# Minibinder variants against an actinomycete SRPBCC family protein

The binder covers a largely hydrophobic helical face and neighbouring loops of its target, an SRPBCC family protein from Actinomycetes. Basic side chains border one end of this surface. All structures and binding effects described here are computed, and none is measured.

Target sequence: MFDLHECDETFFESAPIVHAFSLDLPVPASRVWKGLAGDRPLEWCRLLRNGRYTSPRPFGIGTTREITVGVGFHLREEFFRWDEGRGHSFFATQSSIPLFRRFAEDYVIEPIGDERCRLTWTIAFEPSKPIARPSSLAGAGNKLILAWFKHDTRRHFGG

Starting minibinder, 92 residues: SEEADAIISAYEAMIDTLFNINESAFKEYAKELGIGSMLGDSLDEELEALSDEDKEKFFPFVEATVLYFMIYLLILRMIDQVRKADDAANNN

Modelled complex:
């Protein structure tokens, strides 16, 4: 495992690469939150595997999680924002492959009445210097990952 | 050094092979779906425009590409480590 640098909410403004999408979902905010903060976080995203929280309940700031991207990219994560039922943010503390110097994600769930919500998912990162080339394959990989996070989320929640 | 240069050249040949494999796979899956280039600026819009059924047909390529992308980035890291070790040897 390789260490990443710490970051906080200011990283979403300063990161060299930031991607985000929003989805209006025909489910209550609590359904999406259960999927994020439950025992099997993000299980609907087929490119994400083996997600599990690694610190004890109750969850909050300082909560830790592990998750795998694809077959071999393991991440350890620490939450620095925890708005119960409304969203959370983490930074990656360690990874199995040293792709990033800093990596963070933000999730915001906005209720739209009792039976609908809007999810905004933001991914921000600073690549390690040696992975700058070729940038076109890296760009394609990022686009595919985000497109399928969005597709799987929409499909899972009925959007 | 000549030894470091040879190792780096072997890694760069692996990168070229990886790109060729990935592009060949893209062409196979994209042929029926009307998607242009994997490396084109409009890829985001083309992927979003796919029907849910076509997105599902394309998923095996997406999964393979994530793997190829990770292998590529690991190879770049190895090249950097070889360069750092070679520079350190030359400074001693």
């Amino acid at each position: 495992m390789f260490d990443l640098h710490e970051c906080d909410e200011t990283f979403f403004e300063s990161a060299p690469i930031v991607h985000a999408f929003s989805l209006d979902l025909p489910v209550p905010a609590s359904r999406v939150w259960k999927g994020l903060a439950g025992d099997r976080p993000l299980e609907w995203c087929r490119l994400l595997r083996n997600g599990r929280y690694t610190s004890p309940r109750p969850f909050g700031i300082g909560t830790t999680r592990e998750i795998t991207v694809g077959v071999g990219f393991h991440l350890r994560e620490e939450f620095f924002r925890w708005d119960e039922g409304r969203g959370h943010s983490f930074f990656a503390t360690q990874s199995s492959i040293p792709l990033f110097r800093r990596f963070a994600e933000d999730y915001v769930i906005e209720p739209i009445g009792d039976e609908r919500c809007r999810l905004t998912w933001t991914i921000a990162f600073e690549p390690s210097k040696p992975i700058a080339r070729p940038s076109s394959l890296a760009g394609a990989g990022n686009k595919l990952i985000l497109a399928w996070f969005k597709h799987d989320t929409r499909r899972h929640f009925g959007g | 050094s000549e030894e470091a240069d040879a190792i780096i050249s072997a890694y760069e040949a692996m990168i070229d092979t990886l790109f060729n494999i990935n592009e060949s796979a893209f062409k196979e899956y994209a042929k029926e779906l009307g998607i242009g280039s994997m490396l084109g600026d409009s890829l985001d819009e083309e992927l979003e425009a796919l029907s849910d059924e076509d997105k599902e047909k394309f998923f095996p390529f997406v999964e393979a590409t994530v793997l190829y992308f990770m292998i590529y980035l690991l190879i770049l890291r190895m090249i950097d480590q070889v360069r750092k070790a070679d520079d350190a040897a030359n400074n001693n």

Residues belong to the binder unless identified as the target's.

## Round 1: F19N/L73Y

Predicted affinity rises with F19N/L73Y, which becomes the running best. In helix 1, F19 lies against target P134 and L137, whereas N19 only grazes target R133. In helix 3, Y73 keeps the leucine's contact with target L99 but loses target I131. These losses do not explain the gain, and neither mutation can be credited alone.

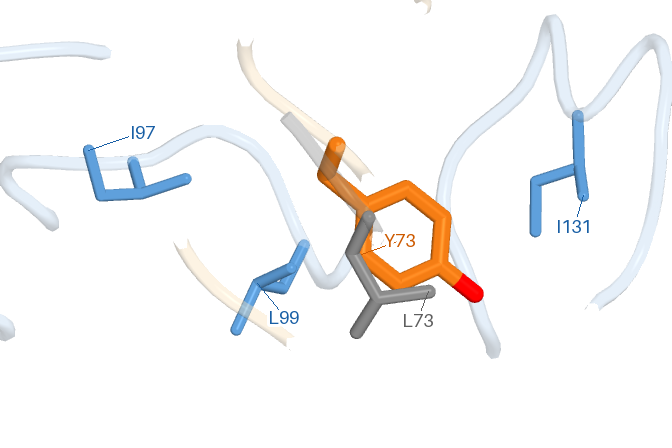
L73Y, with the old side chain gray, the new one orange, and target I97, L99 and I131 blue. Throughout, dashed lines are the polar contacts of just the one model drawn; the text goes by what most predictions agree on, which may be fewer bonds.

## Round 2: E23P/E56L

E23P/E56L is predicted to diminish binding sharply. Beforehand, E23 touches target L137, while E56 forms salt bridges with target R46 and R155 and a hydrogen bond to target H151. The variant cannot be placed reliably. Leucine cannot make those polar bonds and proline may distort helix 1, so either could be responsible.

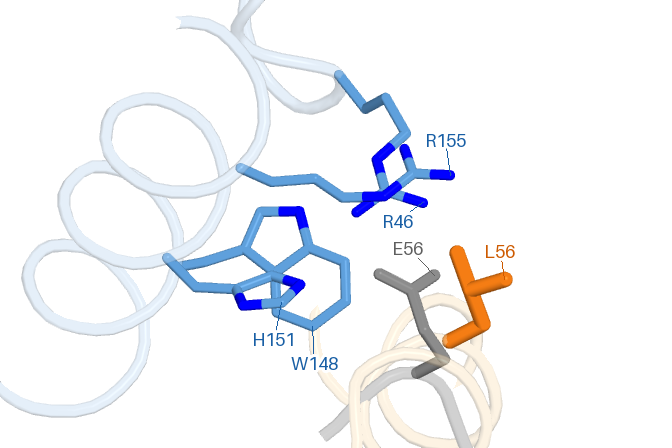
E56L with target R46, W148, H151 and R155.

## Round 3: D80V

The predicted effect of D80V is negative. Neither side chain at this helix 3 position touches the target consistently, so direct contacts do not explain the result.

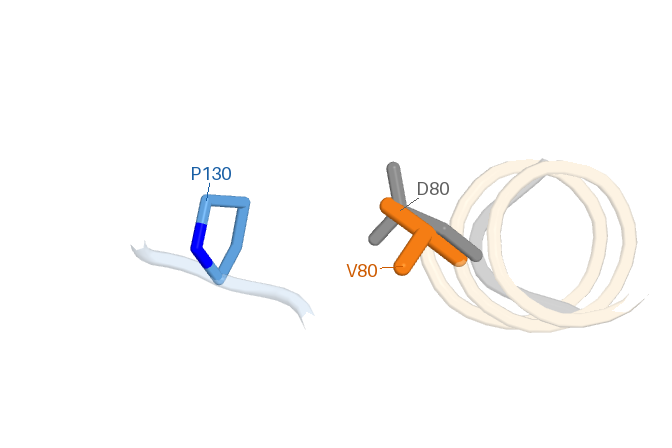
D80V shown with target P130.

## Round 4: F26L/M38F/D44E/K55L

F26L/M38F/D44E/K55L underperforms in silico. L55 removes a positive charge near target R154 and adds contact with target W148, and E44 still meets target K143. However, loop residue 38 leaves target L137, and F38 and L26 only skim the surface. The individual effects cannot be separated.

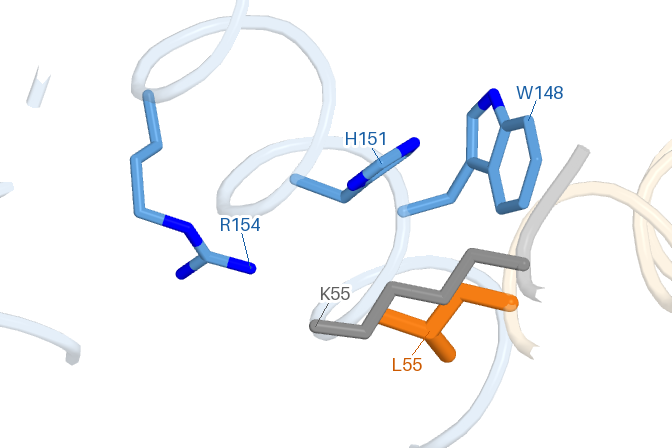
K55L with target W148, H151 and R154.

## Round 5: R77I

R77I leaves predicted affinity about level and is not kept. Isoleucine retains the arginine's contact with target P98 but loses target F2, suggesting that neither the charge nor the longer reach is essential beside these loops.

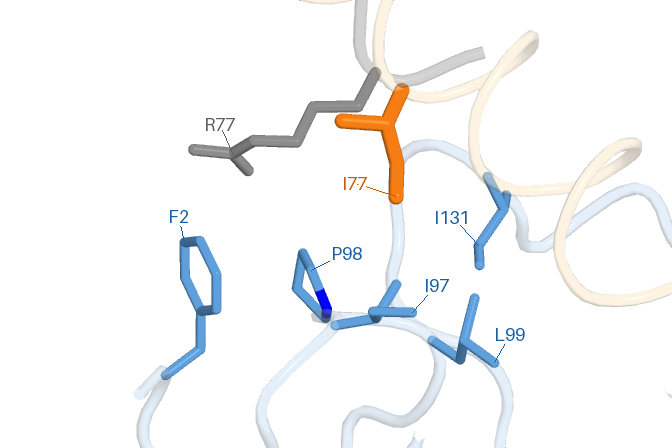
R77I with target F2, I97, P98, L99 and I131.

## Round 6: F58W

The modelled interaction is essentially unchanged by F58W, so F58 stays. Either ring rests against target L144 from helix 3, and the extra bulk appears to bring no net benefit.

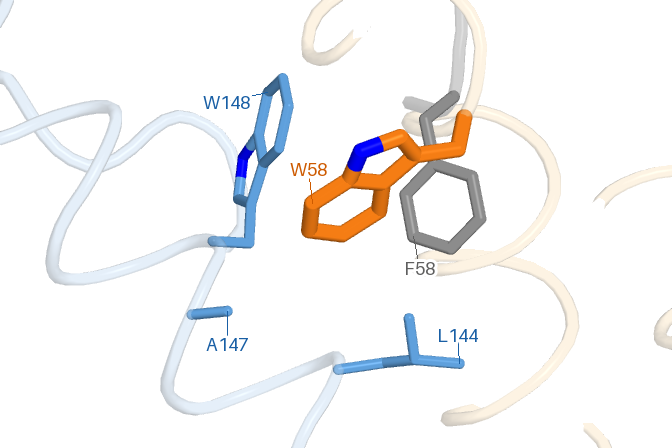
F58W beside target L144, A147 and W148.

## Round 7: F59G

F59G is predicted to boost binding greatly and joins the running best. F59 in helix 3 contacts target R46 and W148, while glycine only brushes the tryptophan. Elsewhere, F26, M38 and F58 gain contacts with target G141, L144 and A147, respectively. Removing the ring may let the binder settle against the target helix, outweighing glycine's usual cost to helix stability.

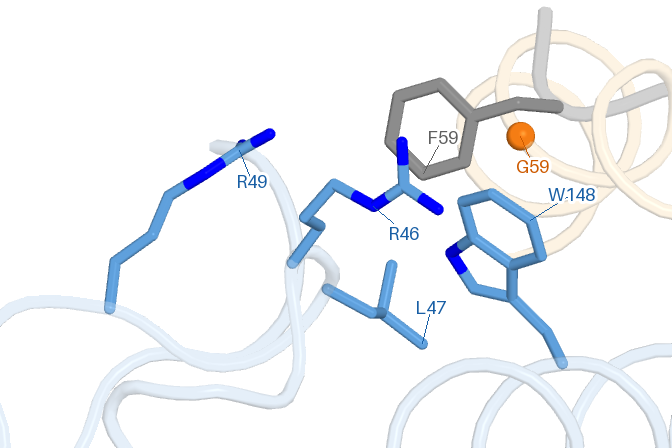
F59G with target R46, L47, R49 and W148.

## Round 8: V62N/R77F

Predicted affinity falls steeply with V62N/R77F. In the running best, V62 sits among target L47, L144, I145 and W148, and R77 touches target F2 and P98. No dependable binding position emerges for the variant. Burying a polar amide in that hydrophobic cluster is a plausible cause, although R77F may contribute.

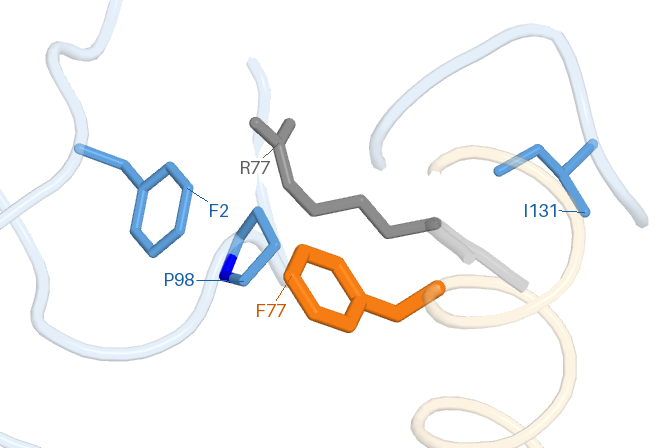
R77F, overlaid on the earlier design's pose, with target F2, P98 and I131.

## Round 9: L39Y/G59L/T65Y/D80F

The modelled interaction gets much weaker with L39Y/G59L/T65Y/D80F. Y39 adds contact with target A140, Y65 hydrogen-bonds to the backbone of target L137 and G141, and F80 rests on target P130. L59 restores the contacts with target R46 and W148 that F59 made. Renewed crowding there would fit round 7, but this combination does not isolate it.

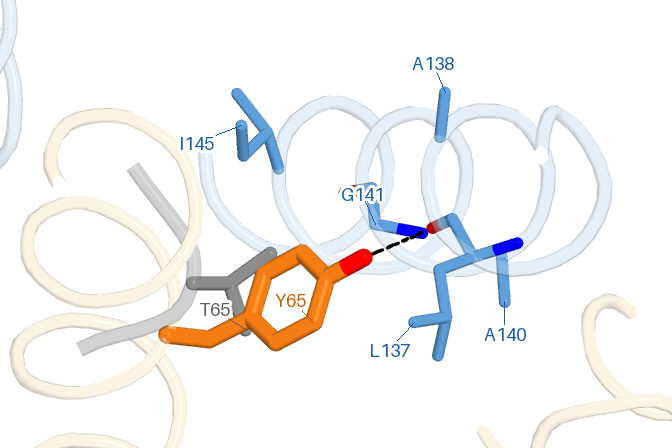
T65Y with target L137, A138, A140, G141 and I145.

## Round 10: L76K/D80G

L76K/D80G has a negative predicted effect. Residue 76 exchanges target I131 for target P130, and residue 80 loses its faint contact with that proline. Lost hydrophobic packing or a more flexible helix 3 could account for the decline.

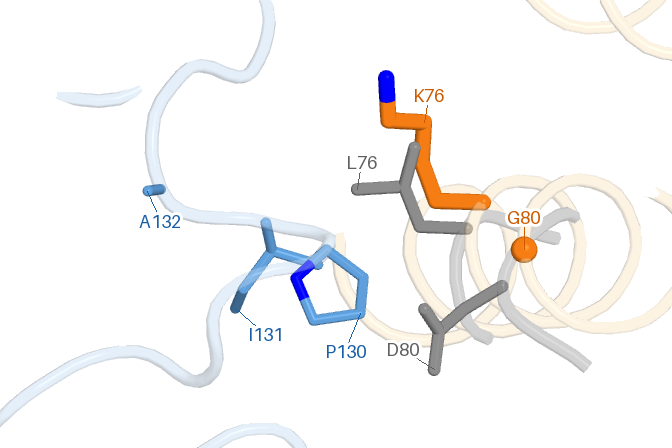
L76K/D80G with target P130, I131 and A132.

## Round 11: F26Q/L39F/K55Y/L76V

F26Q/L39F/K55Y/L76V underperforms by a wide margin in silico. Q26 lacks the ring's contacts with target A140 and G141, and residue 76 shifts from target I131 to K129. F39 keeps the leucine's partners and Y55 adds target A147, but E48 loses its salt bridge to target R154. Several of these losses may add up.

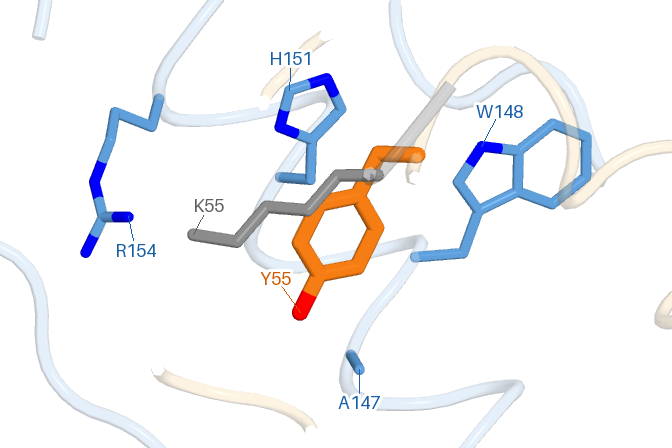
K55Y with target A147, W148, H151 and R154.

## Round 12: R77Y

With R77Y, predicted affinity falls. Tyrosine touches target F2 and P98 as arginine does, so local contacts give no explanation. Farther away, M38 loses target L144 and F58 loses target A147, which may reflect a shift in how the binder sits.

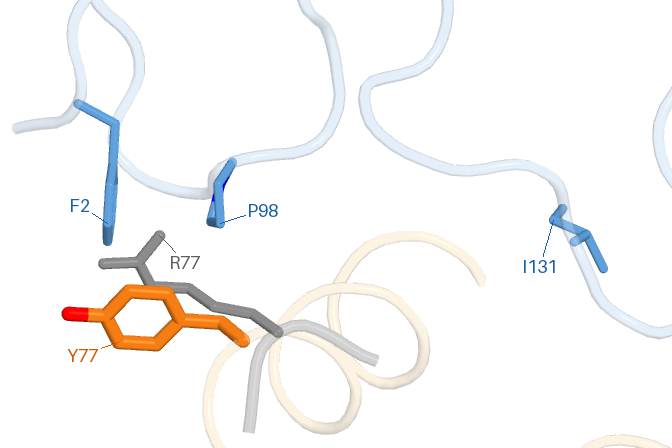
R77Y beside target F2, P98 and I131.

## Round 13: F26L

On its own, F26L is predicted to diminish binding. Phenylalanine spans target L137, A140 and G141, whereas leucine reaches only the first. With the surrounding binder residues unchanged, the smaller side chain seems to leave this shallow patch poorly covered.

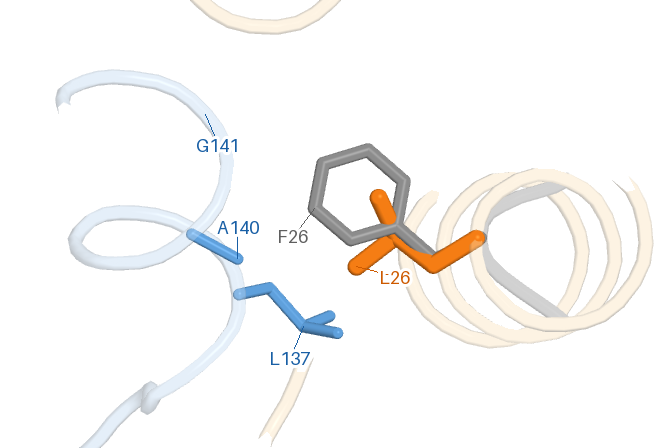
F26L with target L137, A140 and G141.

## Round 14: L39N

L39N weakens the modelled interaction. The loop leucine lies against target S136 and L137, which asparagine scarcely reaches. New polar bonds from D16 and N19 to target R133 apparently do not make up for the lost nonpolar packing.

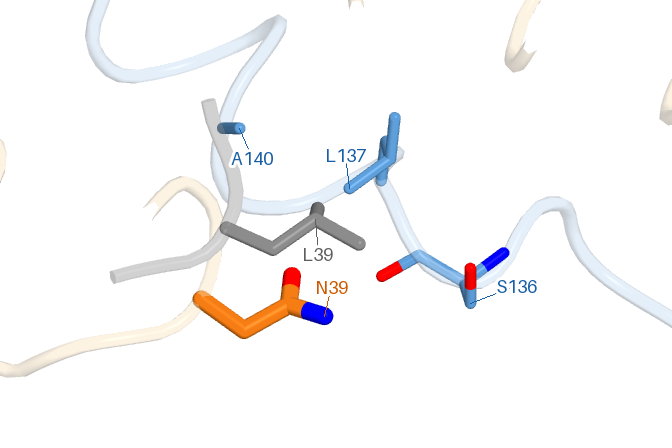
L39N beside target S136, L137 and A140.

## Round 15: E23V/L76I

The predicted effect of E23V/L76I is strongly negative. V23 maintains contact with target L137, but I76 loses target I131 and only grazes target A132. Both new side chains are β-branched and may also destabilise their helices.

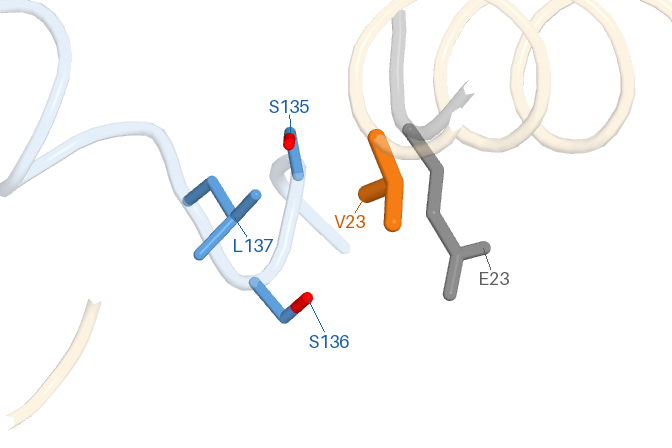
E23V with target S135, S136 and L137.

## Round 16: E23I/F26W/F58M/T65Y

Predicted affinity falls far below that of the running best with E23I/F26W/F58M/T65Y. Residues 23, 26 and 58 keep their partners. T65 touches target G141, while Y65 also reaches target I145 and hydrogen-bonds to the backbone of target A138. The contacts do not explain the drop, though larger rings could crowd the target helix.

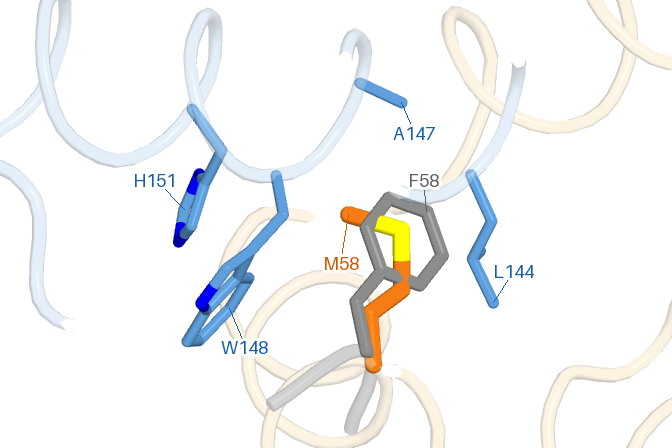
F58M with target L144, A147, W148 and H151.

## Round 17: N22Y/F26L/F58L/F61L

N22Y/F26L/F58L/F61L outperforms the running best in silico and replaces it. Y22 lies against target L137, which N22 hardly reaches, and N19 and Y68 join it there. L26 makes only light contact, L58 retains just target W148, and L61 keeps target L144. Since F26L alone is unfavorable, the other mutations presumably offset its cost or change its surroundings.

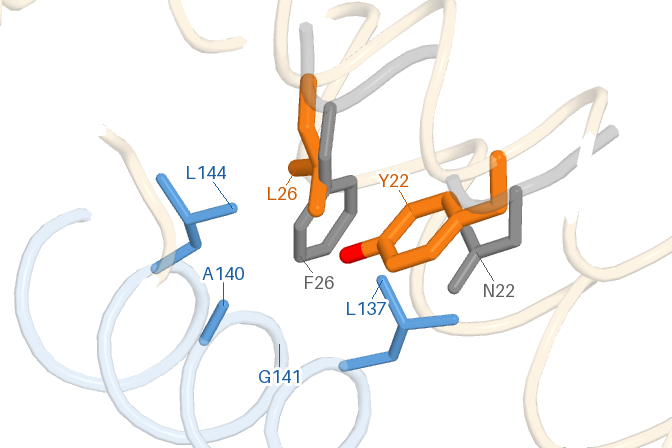
N22Y/F26L with target L137, A140, G141 and L144.

## The best design

The round 17 design is the best overall, with predicted binding far stronger than that of the start. It carries F19N/N22Y/F26L/F58L/F59G/F61L/L73Y, and its interface is modelled with confidence.

Final sequence: SEEADAIISAYEAMIDTLNNIYESALKEYAKELGIGSMLGDSLDEELEALSDEDKEKLGPLVEATVLYFMIYYLILRMIDQVRKADDAANNN

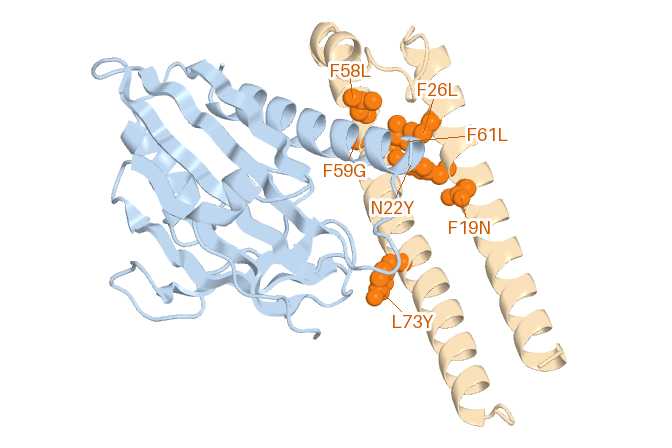
The final complex, with the target pale blue, the binder pale orange, and side chains that differ from the start as orange spheres.

## What this target wants from a binder

The predictions favor a compact, mostly nonpolar face on helix 3. The clearest single gain comes from glycine in place of phenylalanine at 59, opposite target W148. Nearby, V62 fills the hydrophobic cluster of target L47, L144, I145 and W148, and the small T65 fits against target G141. Around target L137, the favored design places Y22, Y68 and a leucine at 39, while M70, Y73 and L74 cover target I97 and L99.

Acidic side chains suit the basic rim in the models: E48 pairs with target K150 and R154, E56 with target R46 and R155, and E63 with target R49. None of these pairings is tested alone.

The predictions disfavor bulk at 59, asparagine at 39, tyrosine at 77 and valine at 80. Evidence from combined mutations only also cautions against a polar residue at 62, tyrosine at 65, and replacing E23, E56 or L76. Position 26 is best judged together with its neighbours, since leucine there lowers predicted affinity alone yet belongs to the best design.